# Side-chain substitutions in a minibinder designed against an Acidianus DUF1854 protein

The target is a DUF1854 domain-containing protein from Acidianus, or possibly one domain of it: MVLEKYIKKLNIINNLNVIKINTDNTIDISVNGKIYKNMKIVKPFPISRPEIIMLVNNDIVFTLKDYRDNKILNDVVSKIYFTPKIIKILSLDTSGDEFIWKVETNYGTTEITTRGRSSVMRFENRIVIIDTSDIVYEIEDISKIDKKSRKLIENII

The starting design is a helical minibinder of 91 residues: SIFEFIKLLYKFIVDGKPSDKVLKLAFEIFKESKNFKEALEKVEEKEKNSKKKKEYKEVLVIIMDLLLLKKYMSPSIFKILKRSLILRFSS

Co-folded model of the target and the binder:
Amino acid sequence: MVLEKYIKKLNIINNLNVIKINTDNTIDISVNGKIYKNMKIVKPFPISRPEIIMLVNNDIVFTLKDYRDNKILNDVVSKIYFTPKIIKILSLDTSGDEFIWKVETNYGTTEITTRGRSSVMRFENRIVIIDTSDIVYEIEDISKIDKKSRKLIENII
Amino acid sequence: SIFEFIKLLYKFIVDGKPSDKVLKLAFEIFKESKNFKEALEKVEEKEKNSKKKKEYKEVLVIIMDLLLLKKYMSPSIFKILKRSLILRFSS
């Protein structure tokens, strides 16, 4: 069946070594002692499965089902694929049809507007929030944020 | 199309993939929507006429993945990914 052949062609691997981080947001990697240059990093499921990446160049594809155990790769991917991380919720107004959030992120304090509760999604302890401008914000682990922030969001997650 | 490519990735990569019914509904709503706000409005309307709220949460998640992938995946990157999978199969 053609589908089984596609699985083999995805080159699902458990790990790799990052050799070089290039200025064009590609990386040079080593897989089983062989070097592959200028690989583009793609997240095929950036919201539901952000731990999955594909590395692509010149008809070569590698797939990591979870890149987070590779410390260097984790740092590189976070720099290339920016998702603002909410560190603290300063205020949350749920009185209207649109929720108004004032949040401290890893890129500064900002105000975001979301359409109701359905723009807030929970994946275990990870919270994903899409604002009305289609910008995605993330609380990486709700169990690790401060008590005030957790209290503000608890009734909508 | 890009939708067929994503459908294949769900089948190959994701444990516990969405049902074909959920995938089809998500693609239909995504195609008719310019942004997440429009998609959410369409899902909310369909949810009013149904008691399958969990299914519509899955639909929204798929639509969010598609919107971000469309935003970040240039047509050239998609062409490379599609060609890479086909050529590796052929060679």

The modelled site includes the target's N-terminal helix (Leu3 to Leu10), its Phe45–Ser48 loop, and strand residues such as Met54, Val61, Arg115 and Met121. Binder helices 1 and 5 cover the N-terminal helix and nearby strands, helices 1 and 4 meet the loop, and helix 3 lies against target Arg115.

All structures and outcomes here are computed predictions, with no affinity measured. Each mutant is made from the running best and compared with it, and substitutions always refer to the binder.

## Helix 5 beside target Asp59 and Lys9

S84A removes the hydroxyl from a serine that rests against target Asp59 and hydrogen-bonds to its backbone. The substitution is predicted to be harmless, but the starting design remains the running best. Ala84 only grazes target Lys9, Asp59 and Val61, which suggests that the lost hydrogen bond contributes little.

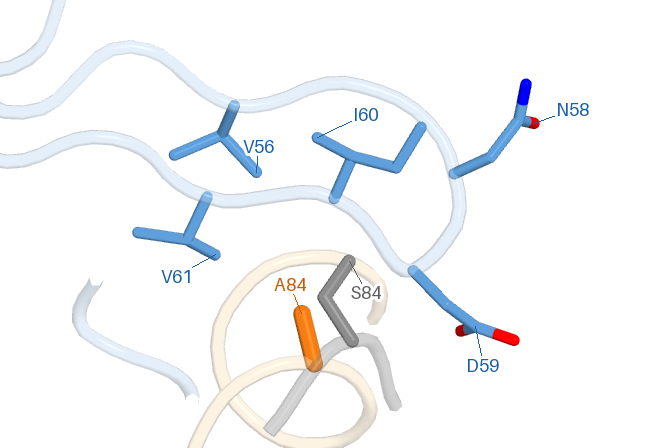
S84A beside target Asp59 and Val61, with the old side chain in gray, the new one in orange and target residues in blue. Only one of the repeated predictions is pictured each time, with dashes for its possible hydrogen bonds; the text follows the consensus of the predictions, so the two can differ.

The next mutant pairs S84A with R88F, giving up both the serine at target Asp59 and an arginine that lies along target Lys9 and hydrogen-bonds with it. It scores below the running best and is dropped. Ala84 just brushes Lys9, and Phe88 finds no lasting partner. Since S84A alone is neutral, the likely cost in this pairing is losing the arginine's contacts without replacement.

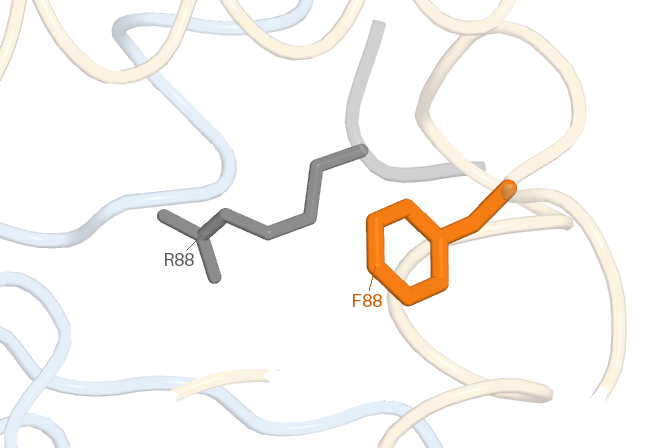
R88F, with the old binder superposed on the new pose and no target residue near enough to draw.

## Around the target's Phe45 loop

I6F and Y10M both alter helix 1, where Ile6 has no consistent contact and Tyr10 leans on target Phe45. This mutant scores level with the running best and is not kept. Phe6 and Met10 both reach Phe45, while binder Lys37 meets target Arg115. The exposed ring of Phe45 seems to accept more than one arrangement of nonpolar neighbours.

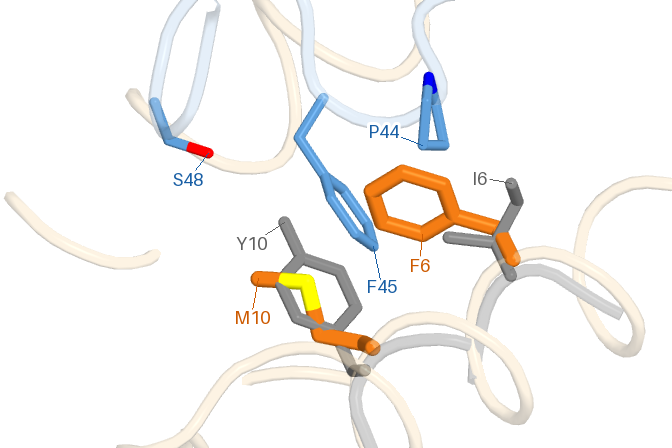
Y10M and I6F with target Pro44, Phe45 and Ser48.

D65A is combined with R88Y, which replaces the arginine at target Lys9. Asp65, in binder helix 4, sits against target Phe45 through Ser48, hydrogen-bonding to the backbone of Ile47 and Ser48 and to the Ser48 side chain. The mutant is expected to be a far weaker binder and is discarded. It cannot be placed reliably on the target, so its contacts are unknown. Alanine cannot accept the loop's hydrogen bonds as a carboxylate does, a plausible cause, although the two substitutions are not tested apart.

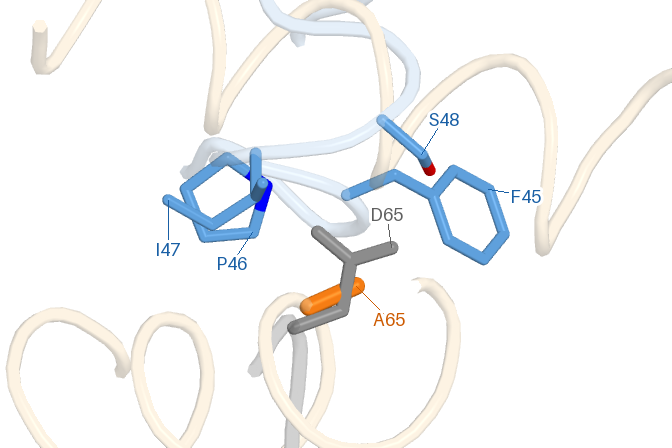
D65A, superposed on the earlier design's pose, with target Phe45, Pro46, Ile47 and Ser48.

L9F enlarges a helix 1 leucine that touches target Phe45 and Met54, while K37P replaces a helix 3 lysine that skims target Arg115 and Asp134. Together they are predicted to be harmful, and neither is retained. Phe9 adds target Pro44 to the leucine's partners, and Pro37 meets target Thr132 and makes a backbone hydrogen bond to Arg115. These gains do not explain the decline, though the larger ring may crowd the site or the proline may strain its helix.

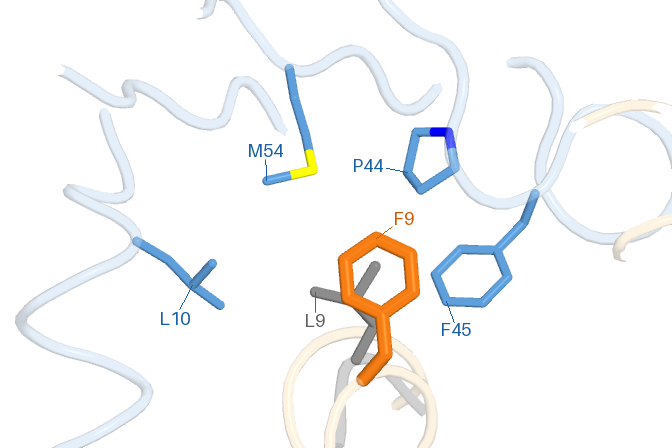
L9F among target Leu10, Pro44, Phe45 and Met54.

## Along helices 4 and 1

K71R exchanges a helix 4 lysine, only loosely in touch with target Asp134, for another positive residue. Predicted binding is essentially unchanged, and the running best stands. Arg71 hydrogen-bonds to the Asp134 backbone, but binder Met64 loses target Ile47, so the effects may cancel.

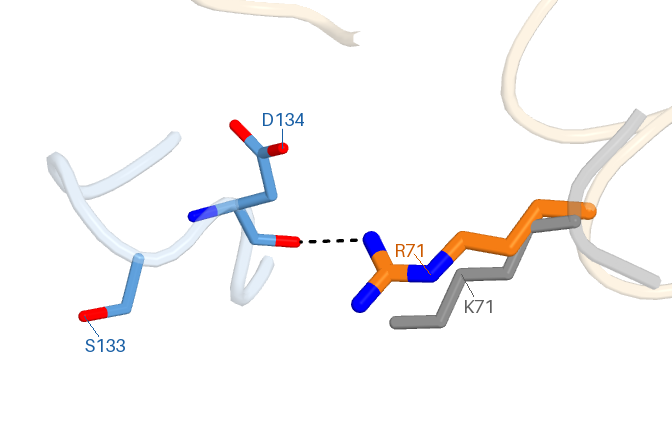
K71R next to target Ser133 and Asp134.

F12V shrinks a helix 1 residue that lies on target Leu3 and Ile7. The mutant scores about the same as the running best and is set aside. Val12 keeps both partners and adds target Leu10, although binder Leu9 parts from target Phe45. An aromatic ring appears dispensable here.

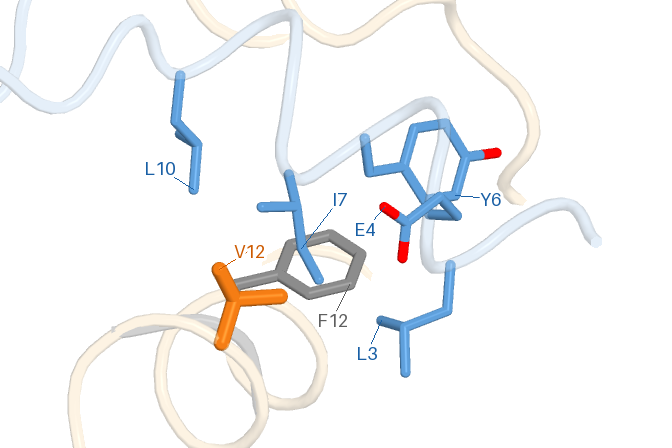
F12V against target Leu3, Tyr6, Ile7 and Leu10.

I13L moves the branch point of the neighbouring side chain, which contacts target Leu10, Ile52 and Thr63. It is predicted to be helpful, and this mutant becomes the running best. Leu13 retains Ile52 and Thr63 and trades Leu10 for target Phe45, while binder Ile80 gains target Asn58. Because leucine and isoleucine match in size, shape is the probable advantage.

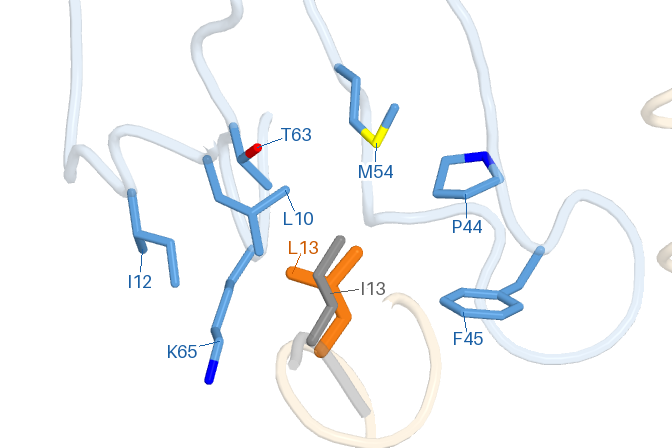
I13L surrounded by target Leu10, Ile12, Phe45, Met54 and Thr63.

Y72R puts a charge in helix 4 where tyrosine rests on target Tyr81. The result is expected to be a weaker binder, so Tyr72 stays. Arg72 still touches Tyr81 and hydrogen-bonds to the backbone of target Ile80, but binder Phe36 loses its backbone bond to target Asp134. The new bond may not repay that loss and the loss of an aromatic pairing.

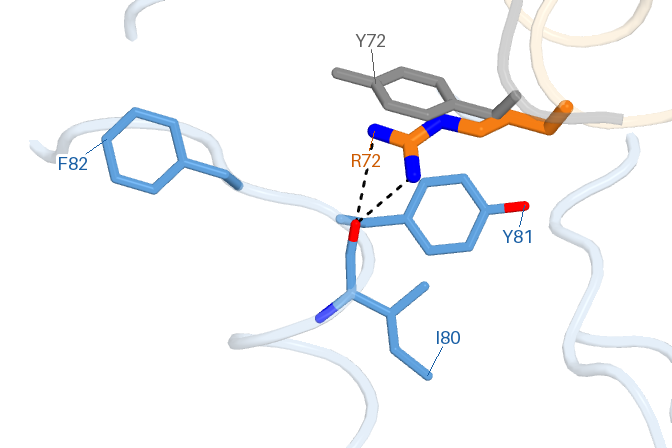
Y72R with target Ile80, Tyr81 and Phe82.

L9I and R88A are made together. In the running best, Leu9 touches target Met54, and Arg88 lies against target Lys9, bringing two positive charges close. The pair scores below the running best and is not carried forward. Ile9 contacts target Phe45 instead of Met54, and Ala88 touches target Tyr6 and Lys9. Any relief of repulsion is apparently outweighed, perhaps by losing Met54 or by alanine's small surface.

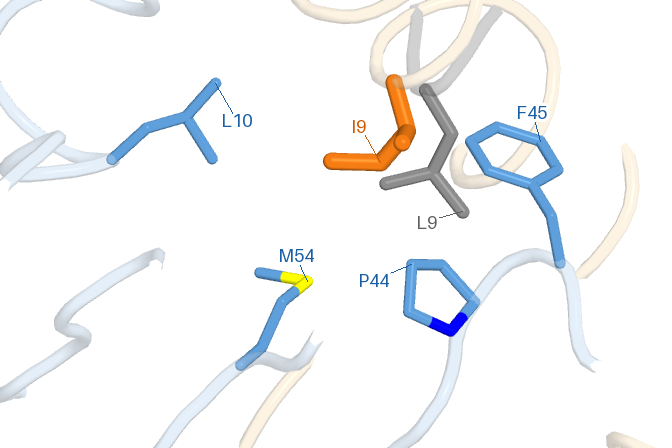
L9I near target Leu10, Pro44, Phe45 and Met54.

## The binder's C-terminal end and helix 1

S84F and R88F place two aromatic rings on helix 5, replacing a serine that now scarcely reaches target Lys9 and the arginine beside that same lysine. This mutant is expected to be a stronger binder and takes over as the running best. Phe84 settles on target Ile60 and Val61, and Phe88 on target Tyr6 and Lys9. The backbones of binder Leu87 and Phe88 both hydrogen-bond to Lys9.

Broader nonpolar contact without the charge repulsion probably accounts for the gain. The credit belongs to the pair, since R88F is predicted to be harmful alongside Ala84 in the starting design.

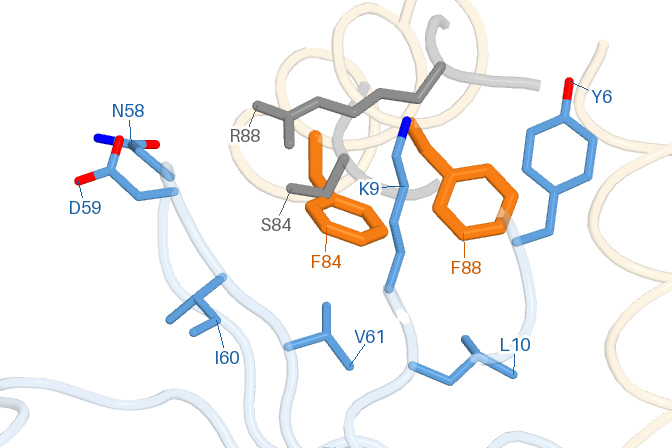
S84F and R88F with target Tyr6, Lys9, Ile60 and Val61, the old binder superposed on the new pose.

L13E charges a position now enclosed by target Ile12, Phe45, Ile52, Thr63 and Lys65, while E41T removes a helix 3 salt bridge to target Arg115. The combination scores far below the running best and is rejected. Glu13 forms a salt bridge with Lys65 and a backbone hydrogen bond to target Arg49, but abandons the nonpolar partners, and binder Leu8 and Leu9 also lose contacts. Thr41 hydrogen-bonds to Arg115. A carboxylate probably suits the greasy pocket poorly, although the lost salt bridge may share the blame.

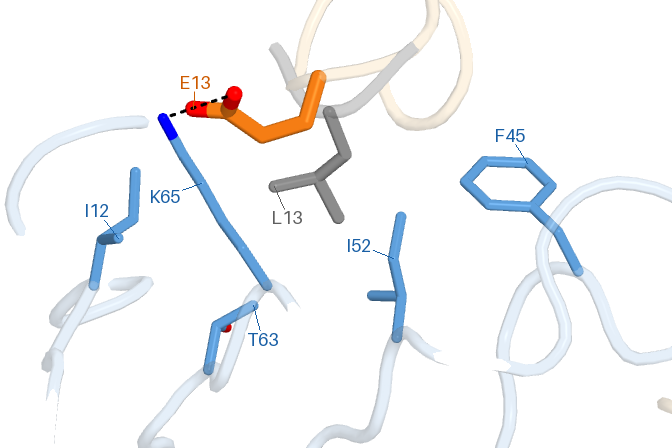
L13E among target Ile12, Phe45, Ile52, Thr63 and Lys65.

S91A alters the binder's C-terminal serine, which hydrogen-bonds to target Lys9 and, through its backbone, to target Lys5. The substitution is predicted to be very harmful, and serine is retained. Ala91 touches Lys5 but makes neither bond. Binder Phe89 also loses target Tyr6, and binder Phe36 its bond to target Asp134. The serine may help secure the chain end, though the contacts hardly explain so large an effect.

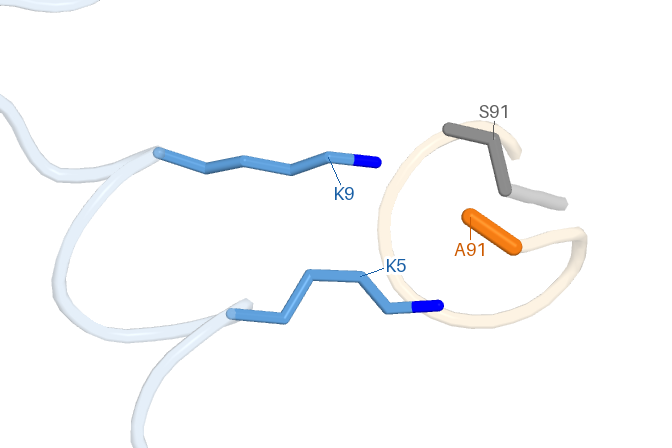
S91A beside target Lys5 and Lys9.

F12I replaces the helix 1 ring that now spans target Leu3, Tyr6, Ile7 and Leu10. The mutant scores above the running best and succeeds it. Binder Ile12 keeps all those partners except Leu3, while binder Lys11 and Leu13 each shed a contact, so the contacts alone do not explain the gain. Isoleucine may fit the target helix more comfortably than phenylalanine and fill more space than valine, although the neutral F12V mutant has a different background.

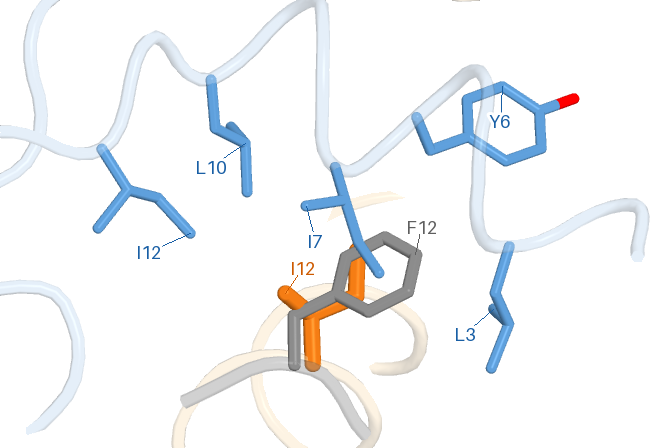
F12I against target Leu3, Tyr6, Ile7 and Leu10.

F84K introduces a charge where the helix 5 ring rests on target Val61. The mutant is expected to be a much weaker binder, so Phe84 remains. Lys84 still touches Val61 and hydrogen-bonds to the backbone of target Asn58 and Asp59. However, binder Phe5 loses target Leu10 and Met54, and binder Leu87 its bond to target Lys9. As with serine, hydrogen bonds here seem worth little, and partly burying a charge may unsettle the surrounding interface.

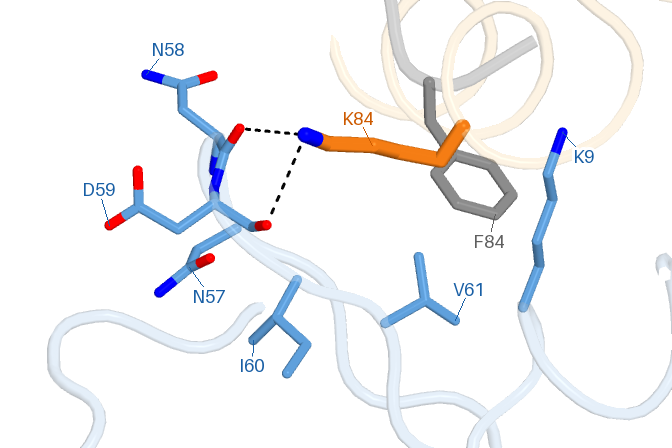
F84K with target Lys9, Asn58, Asp59 and Val61.

## The interface as a whole

The overall best design carries F12I, I13L, S84F and R88F. It scores far above the starting design, and its interface is predicted with confidence.

Its sequence is: SIFEFIKLLYKILVDGKPSDKVLKLAFEIFKESKNFKEALEKVEEKEKNSKKKKEYKEVLVIIMDLLLLKKYMSPSIFKILKRFLILFFSS

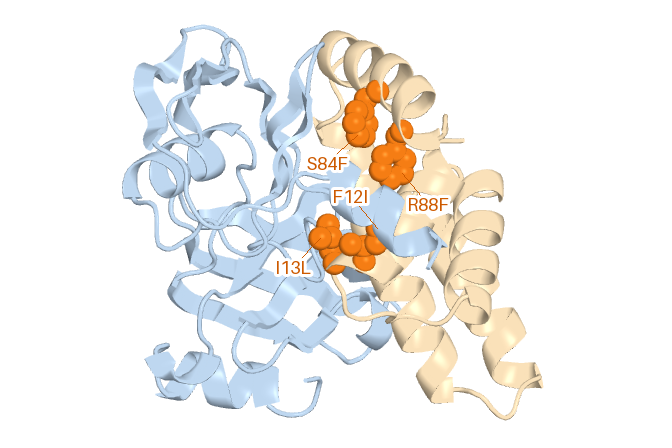
The whole final complex, with the target in pale blue, the binder in pale orange and side chains that differ from the start as orange spheres.

The predictions favor medium-sized aliphatic residues on binder helix 1, with Leu9, Ile12 and Leu13 covering the target's N-terminal helix, Phe45, Ile52 and Met54. On helix 5 they favor Phe84 and Phe88 together, against target Val61, Tyr6 and Lys9. They also favor keeping binder Tyr72 on target Tyr81 and, on the evidence of a double mutant, Asp65 as the hydrogen-bond acceptor for the target's Ile47 and Ser48. Binder Ser91 is preferred to alanine, although its bonds do not persist in the final model.

Other modelled contacts are not tested individually. Binder Phe36, Leu60, Val61, Met64 and Leu68 cover the nonpolar surface around target Ile47, Met121 and Ile130, while binder Glu41 and Glu44 pair with target Arg115.

The predictions disfavor lysine at binder position 84 and arginine at 72, as well as the double mutants that charge position 13, replace Leu9 or remove Asp65. Across this site, they favor preserving well-fitted nonpolar contact over trading it for a new hydrogen bond or salt bridge.